The target was the Activator of Hsp90 ATPase homologue 1/2-like C-terminal domain-containing protein from Hyphomicrobiales.

Target sequence: MTIHQEVHFKGTPKDIYDLLLNSARFQAMTGGRSAHISTHEGGEVSMFGGDIEARNVELVPNRRIVQTWRSRAWPEGIFSIVRFELQADGTGTRLVFDQNGYPQATHHMLEDGWQKMYWGPMNHALKHH

Starting nanobody, numbered sequentially rather than by an antibody scheme: EVQLVESGGGLVQPGGSLTLSCAASGFSIKFISMAWYRQAPGKKRELVAGIFLFAGTHYMDSVKGRFTISRDNAKNSVYLQMNSLRAEDTAVYYCATKIKTGLGNLLGPEAYNLWGQGTLVTVSS

This is the structural model for those sequences.
Amino acid sequence: MTIHQEVHFKGTPKDIYDLLLNSARFQAMTGGRSAHISTHEGGEVSMFGGDIEARNVELVPNRRIVQTWRSRAWPEGIFSIVRFELQADGTGTRLVFDQNGYPQATHHMLEDGWQKMYWGPMNHALKHH
Amino acid sequence: EVQLVESGGGLVQPGGSLTLSCAASGFSIKFISMAWYRQAPGKKRELVAGIFLFAGTHYMDSVKGRFTISRDNAKNSVYLQMNSLRAEDTAVYYCATKIKTGLGNLLGPEAYNLWGQGTLVTVSS
Repeated sequence: MTIHQEVHFKGTPKDIYDLLLNSARFQAMTGGRSAHISTHEGGEVSMFGGDIEARNVELVPNRRIVQTWRSRAWPEGIFSIVRFELQADGTGTRLVFDQNGYPQATHHMLEDGWQKMYWGPMNHALKHH
Repeated sequence: EVQLVESGGGLVQPGGSLTLSCAASGFSIKFISMAWYRQAPGKKRELVAGIFLFAGTHYMDSVKGRFTISRDNAKNSVYLQMNSLRAEDTAVYYCATKIKTGLGNLLGPEAYNLWGQGTLVTVSS
């Protein structure tokens, strides 16, 4: 199984890209949990106080982010690939999200987790900007 | 300033039930993995149950089907519902979390750097 989600945000593609790659903004929108996010391809990423680790694979400014991505609760050496595609959509942005390679038993937790831990907080941050 | 406080322990007969609570203060649990551990006299602290970001719940084998971990973000609390209690469940129960970036597997105790003071559960006739 794979995950595909599409979410609309009122911010610009740049606003969304920055929320995902700016350490201070990501930390603020996730309840102050530490975030250390490289802005370089190949750079390391740590989020949610280190419970989630990633590495940037491809960065196309304001348009695409591709990362390896895993929970530290997953078996050692298991990573998924996530892709965030950003498309201007009227007065806002459509985010097209895909995830592959995660442990299949975690499918429903991941589907719910993206909504609750990323998209929801991102919407909140953009509305109260 | 930050703390975890367990409650709900007590004396119960075999086959009985208890609900343990872990109230967090000074931080939000919404974006945090949480776990319950227990320690019986003369034994090592052992993981009972965990609720992990993006990874669901985990239970030790001897409590599966009897215990349920849950969270209530509005009350900033985590719970352990314990049913069909047995004498071997007698222990001090602790809740734990990771406040700062840490290393280690979330199934092991070294990943956790904030612990409550514990609540005693005694299962006895």

All structures and effects on binding described here were computed predictions, not measurements.

## Variant 1: S33N

S33, in the binder's CDR1, made a hydrogen bond to target D51 and was replaced by asparagine. The variant came out behind the starting design in the prediction, and no reliable pose emerged. Asparagine can also donate a hydrogen bond, so its larger size was the likelier problem.

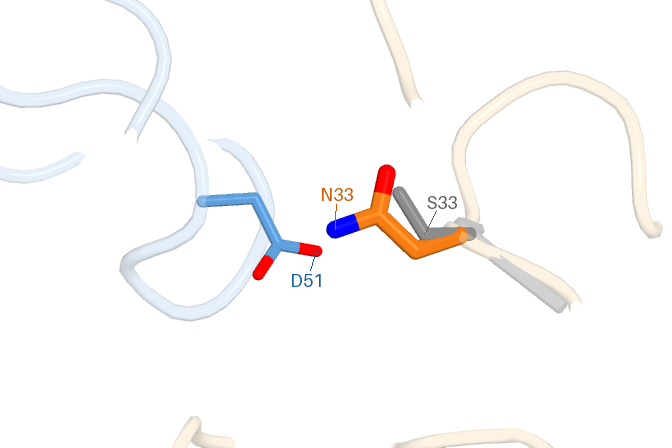
S33N beside target D51, with the old side chain in gray, the new one in orange and the target in blue. Throughout, dashed lines are the polar contacts of just the one model drawn; the text follows the consensus of the predictions, so the two can differ.

## Variant 2: I32H

The neighboring binder residue, I32, lay against target R33 and was changed to histidine. This was superior by the score and became the current lead. H32 still rested on the arginine, while binder K98 gained a hydrogen bond to the backbone of target G49. A flat, polar ring may suit a guanidinium group better than a branched hydrocarbon does.

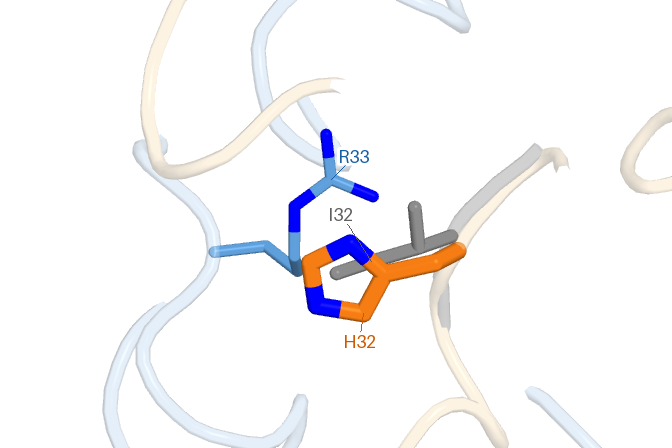
I32H with target R33.

## Variant 3: F54Y

F54 of CDR2 sat in a pocket formed by target F48, I52, W69, L110, G113, W114, M117 and Y118. Substituting tyrosine put the variant far behind the current lead in the prediction, with no dependable placement on the target. Such a hydrophobic pocket probably offered the added hydroxyl neither room nor a partner.

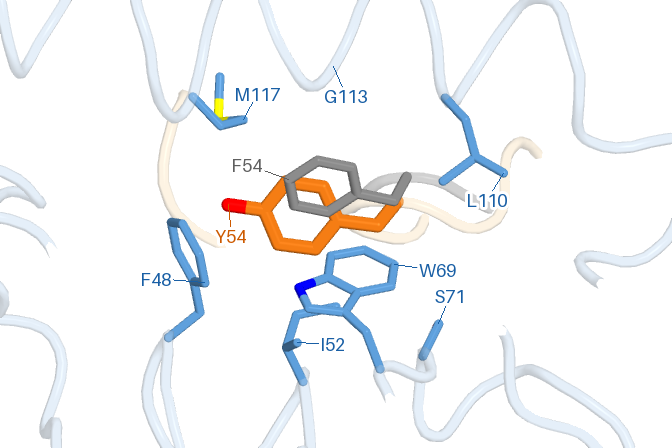
F54Y laid onto the earlier pose, among target F48, I52, W69, S71, L110, G113 and M117.

## Variant 4: L106Y

In CDR3, L106 leaned on target D51 and was exchanged for tyrosine. The result was about level by the score, so leucine stayed. The ring additionally reached target R72 and A73, and the backbones of binder L53 and F54 formed hydrogen bonds to target S71 and W74. However, binder K30 left target M117 and binder K98 lost its bond to target G49, so gains and losses may have cancelled.

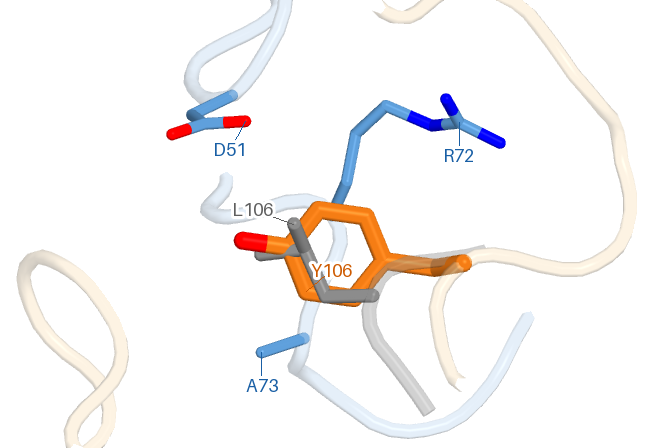
L106Y with target D51, R72 and A73.

## Variant 5: F31Y/N105S

F31 of CDR1 nestled among target T30, G31, R33, F48, M117 and P121, its backbone hydrogen-bonded to R33, whereas N105 of CDR3 only grazed target R72. With tyrosine and serine in their places, the variant came out ahead in the prediction, and both were carried forward.

Neither position changed partners, but CDR3 gained backbone hydrogen bonds, from G102 to target G49 and from L103 and L106 to target R72. The loop seems to have settled more closely, though neither substitution could be credited alone.

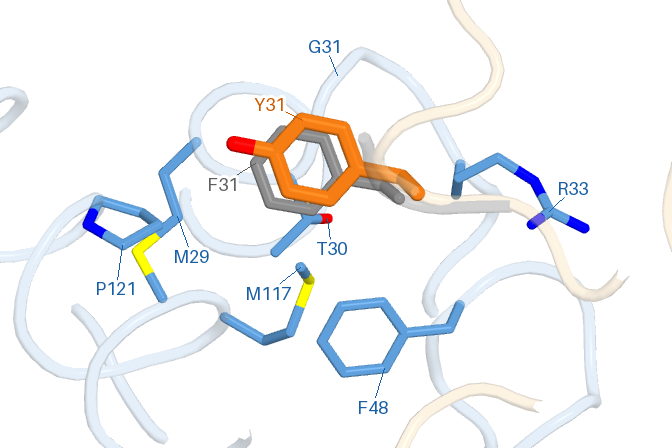
F31Y among target M29, T30, G31, R33, F48, M117 and P121.

## Variant 6: F54H/S105D

Histidine replaced binder F54 in the hydrophobic pocket, and aspartate replaced binder S105, which brushed target R72. The pair was far inferior by the score and gave no trustworthy pose. Burying a smaller, polar ring was the most plausible cost, although the new charge on CDR3 may have contributed.

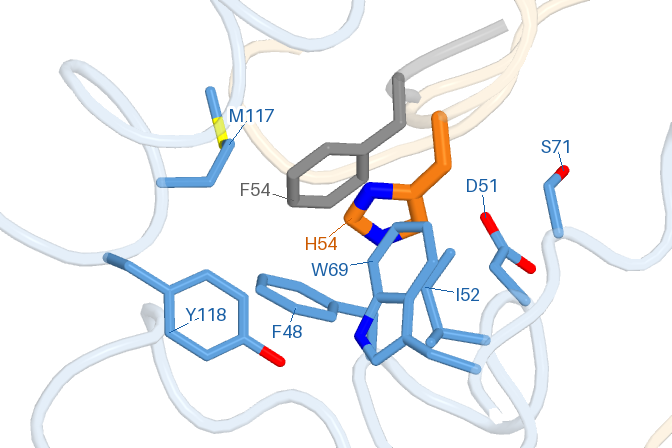
F54H laid onto the earlier pose, with target F48, D51, I52, W69, S71, M117 and Y118.

## Variant 7: K98R/L106W

Both substitutions enlarged CDR3 residues. K98 formed a salt bridge with target D51 and hydrogen bonds with target R33 and G49, while L106 lay across target D51, R72 and A73 and bonded to the R72 backbone. The variant fell far behind the current lead in the prediction.

R98 kept only its backbone bond to target R33, and W106 scarcely reached target R72. Binder G102 and L103 lost their backbone bonds too. Either larger side chain could have displaced the loop.

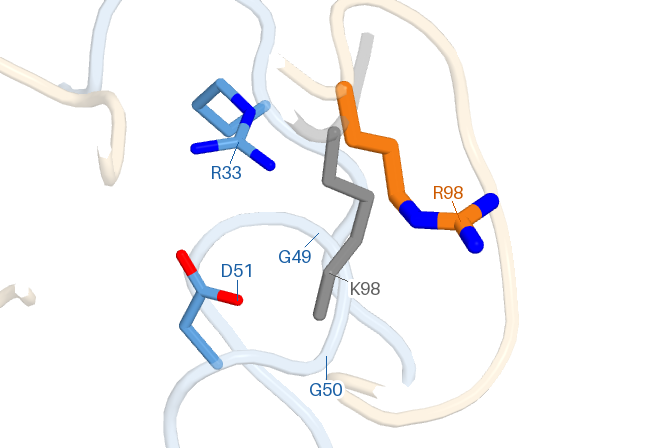
K98R with target R33, G49, G50 and D51.

## Variant 8: H32D

Binder H32, resting on target R33, was changed to aspartate. By the score, this was inferior to the current lead. D32 did form a salt bridge with the arginine, and binder I99 gained contact with target G49, G50 and D51. But binder K98 lost its hydrogen bonds to target R33 and G49, and binder F54 lost touch with target W114. The new charge pair apparently did not repay those losses.

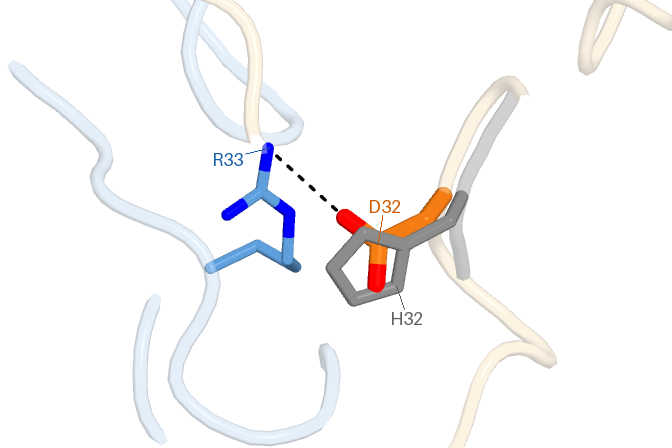
H32D with target R33.

## Variant 9: F54Y/G56R

In CDR2, tyrosine at the pocket position was combined with arginine in place of G56, which had only skimmed target M109. The prediction placed this variant far behind and left its pose uncertain. F54Y alone had done much the same, so the arginine evidently provided no rescue, and its own effect could not be read.

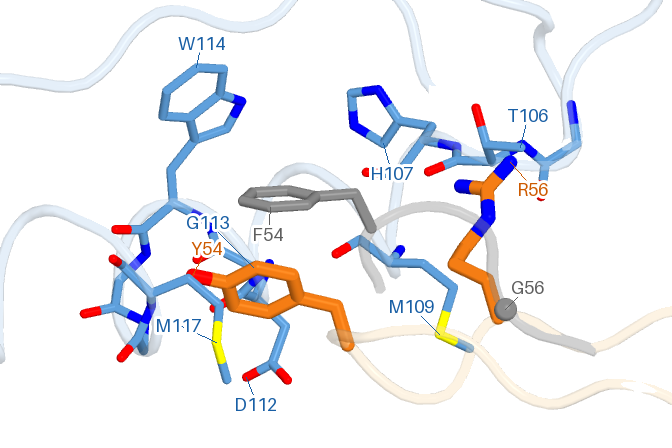
F54Y/G56R laid onto the earlier pose, near target residues including M109, D112, G113, W114 and M117.

## Variant 10: G104E

G104 of CDR3, in marginal contact with target R72, became glutamate. This proved far inferior by the score. E104 found no lasting partner, and the backbone bonds from binder K98 to target R33 and from binder L106 to target R72 disappeared, although binder L53 gained one to target S71. The cost may have come from a change in loop shape.

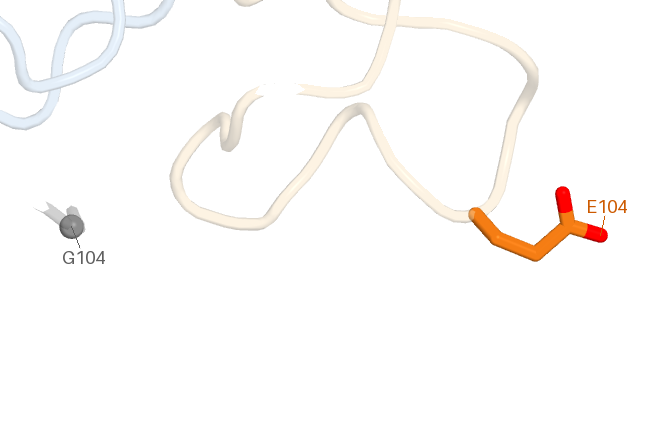
G104E, with the old binder laid onto the new pose and no target residue close enough to draw.

## Variant 11: S33R

Arginine took the place of binder S33, the hydrogen-bond partner of target D51. The variant came out far behind in the prediction and could not be placed with confidence. The charge was complementary, but together with S33N the result suggested that there was room for only a small side chain.

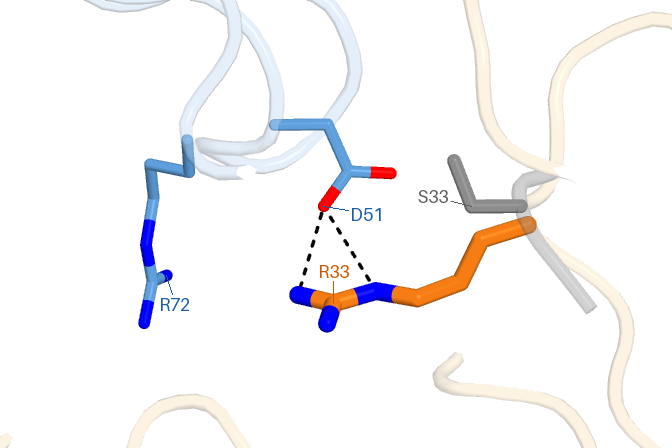
S33R with target D51 and R72.

## Variant 12: G104Y/L107F

Aromatic rings replaced G104 and L107 of CDR3, which lightly touched target R72 and A73, respectively. The variant was inferior to the current lead by the score.

Y104 made a backbone hydrogen bond to target R72, while F107 stayed peripheral. Binder K30, L53 and F54 gained hydrogen bonds, but binder F54, K98 and L106 lost their respective contacts with target W114, R33 and D51. The added bulk perhaps shifted the binder away from more valuable interactions.

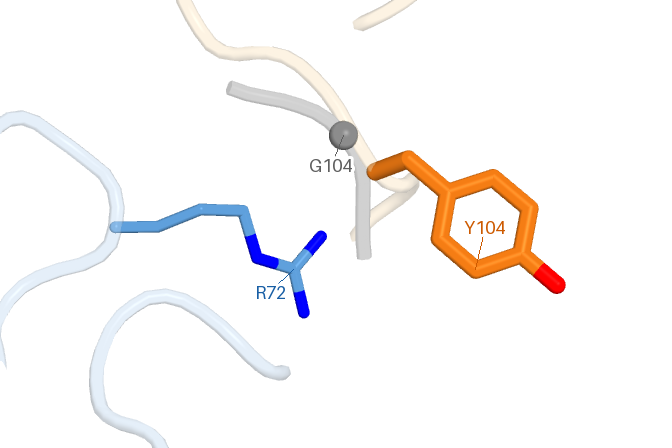
G104Y with target R72.

## Variant 13: T101N

T101 of CDR3, hydrogen-bonded to target S34, was replaced by asparagine. This came out ahead in the prediction and became the current lead. N101 lay against S34 and bonded instead to the backbone of target G50. The longer reach of the amide probably gave it access to the main chain of this glycine-rich loop.

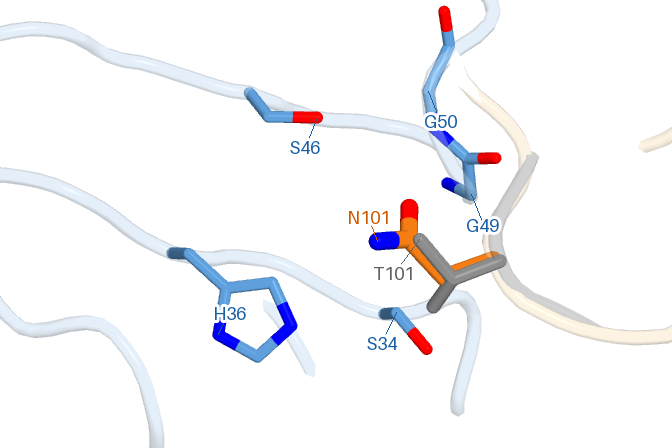
T101N with target S34, H36, S46, G49 and G50.

## Variant 14: Y31F/H32R

In CDR1, Y31 reverted to phenylalanine in its site beside target F48 and M117, and arginine replaced H32, which by now both touched and hydrogen-bonded to target R33. The pair was inferior by the score. F31 kept all the tyrosine's contacts, whereas R32 lost the hydrogen bond and brought a positive charge close to target R33. Repulsion was the likelier cause, though the substitutions were not separated.

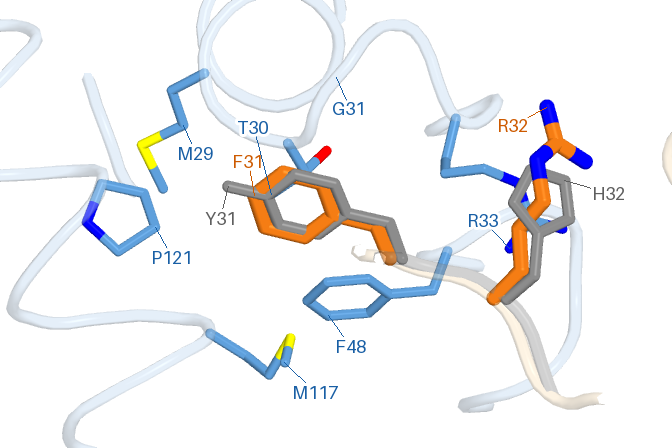
Y31F/H32R among target M29, T30, G31, R33, F48, M117 and P121.

## Variant 15: G104E/G108T

Two CDR3 glycines changed together: G104, at the fringe of target R72, became glutamate, and G108, with no persistent target contact, became threonine. The variant was superior by the score and took over as the current lead.

Neither new side chain engaged the target appreciably. Instead, binder N101 gained a hydrogen bond to target H36, and binder L103 shifted its packing from target R72 to G50 and E53, suggesting an indirect effect on loop shape. G104E alone had been far behind, so its effect seemed to depend on context, whether G108T, the intervening T101N or both.

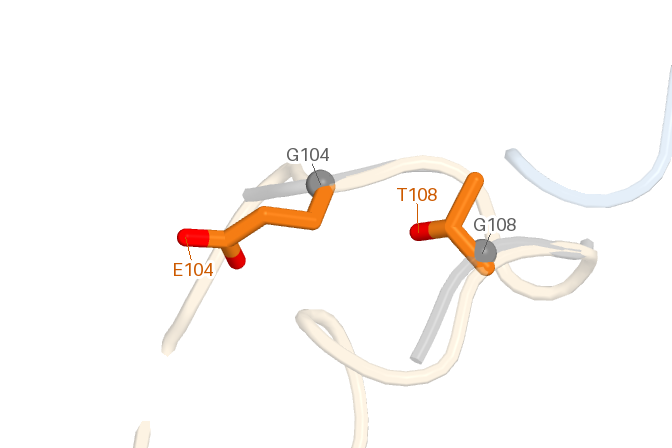
G104E/G108T, with no target residue close enough to draw.

## Variant 16: F54E

Glutamate replaced binder F54, still enclosed by target F48, W69, W114 and their neighbors. The variant finished far behind in the prediction, without a credible pose. Losing the ring and burying a charge in a nonpolar pocket were probably both costly.

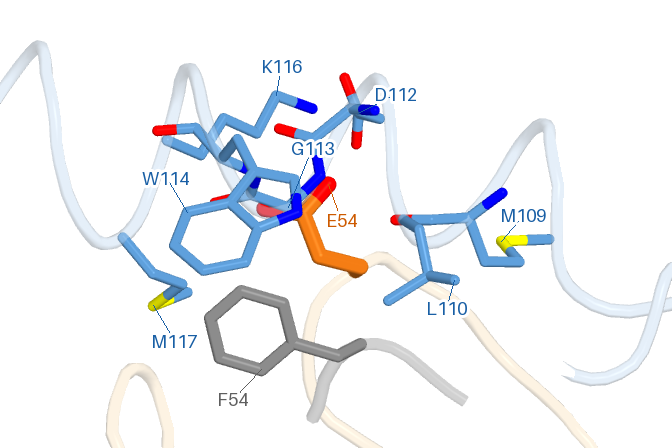
F54E laid onto the earlier pose, with target M109, L110, D112, G113, W114, K116 and M117.

## What the predictions favored

The best design was variant 15, carrying F31Y/I32H/T101N/G104E/N105S/G108T. It was far superior to the start by the score, and its interface was predicted with confidence.

Final sequence: EVQLVESGGGLVQPGGSLTLSCAASGFSIKYHSMAWYRQAPGKKRELVAGIFLFAGTHYMDSVKGRFTISRDNAKNSVYLQMNSLRAEDTAVYYCATKIKNGLESLLTPEAYNLWGQGTLVTVSS

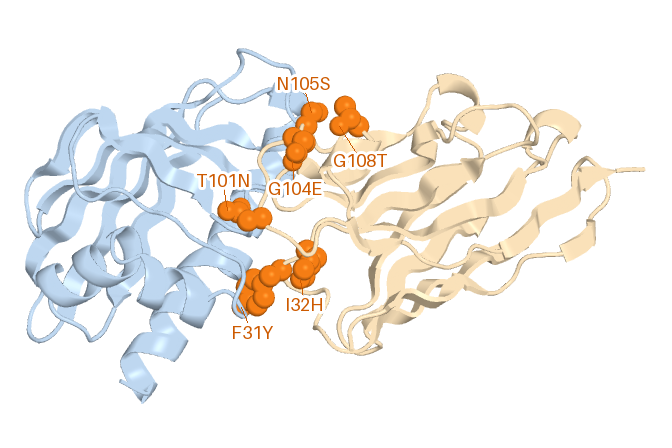
The final complex, with the target in pale blue, the binder in pale orange and side chains that differ from the start as orange spheres.

The predictions favored phenylalanine at binder position 54, filling the hydrophobic pocket, and a second aromatic ring at 31, against target F48, M117 and P121. Beside target R33, histidine at 32 did better than isoleucine or aspartate. Target D51 was best served by a small serine at binder position 33 and a lysine at 98.

In CDR3, they favored asparagine at 101 and a loop shape that let G102, L103 and L106 make backbone hydrogen bonds to target G49 and R72. Leucine sufficed at 106. Binder positions 104, 105 and 108 hardly touched the target, and their substitutions came out ahead only in pairs.

The predictions argued against polar or charged groups at binder position 54, larger residues at 33 and, less certainly, a positive charge at 32 or added bulk at 98 and 106 together. New contacts generally brought no predicted benefit when binder K98 lost hydrogen bonds in exchange.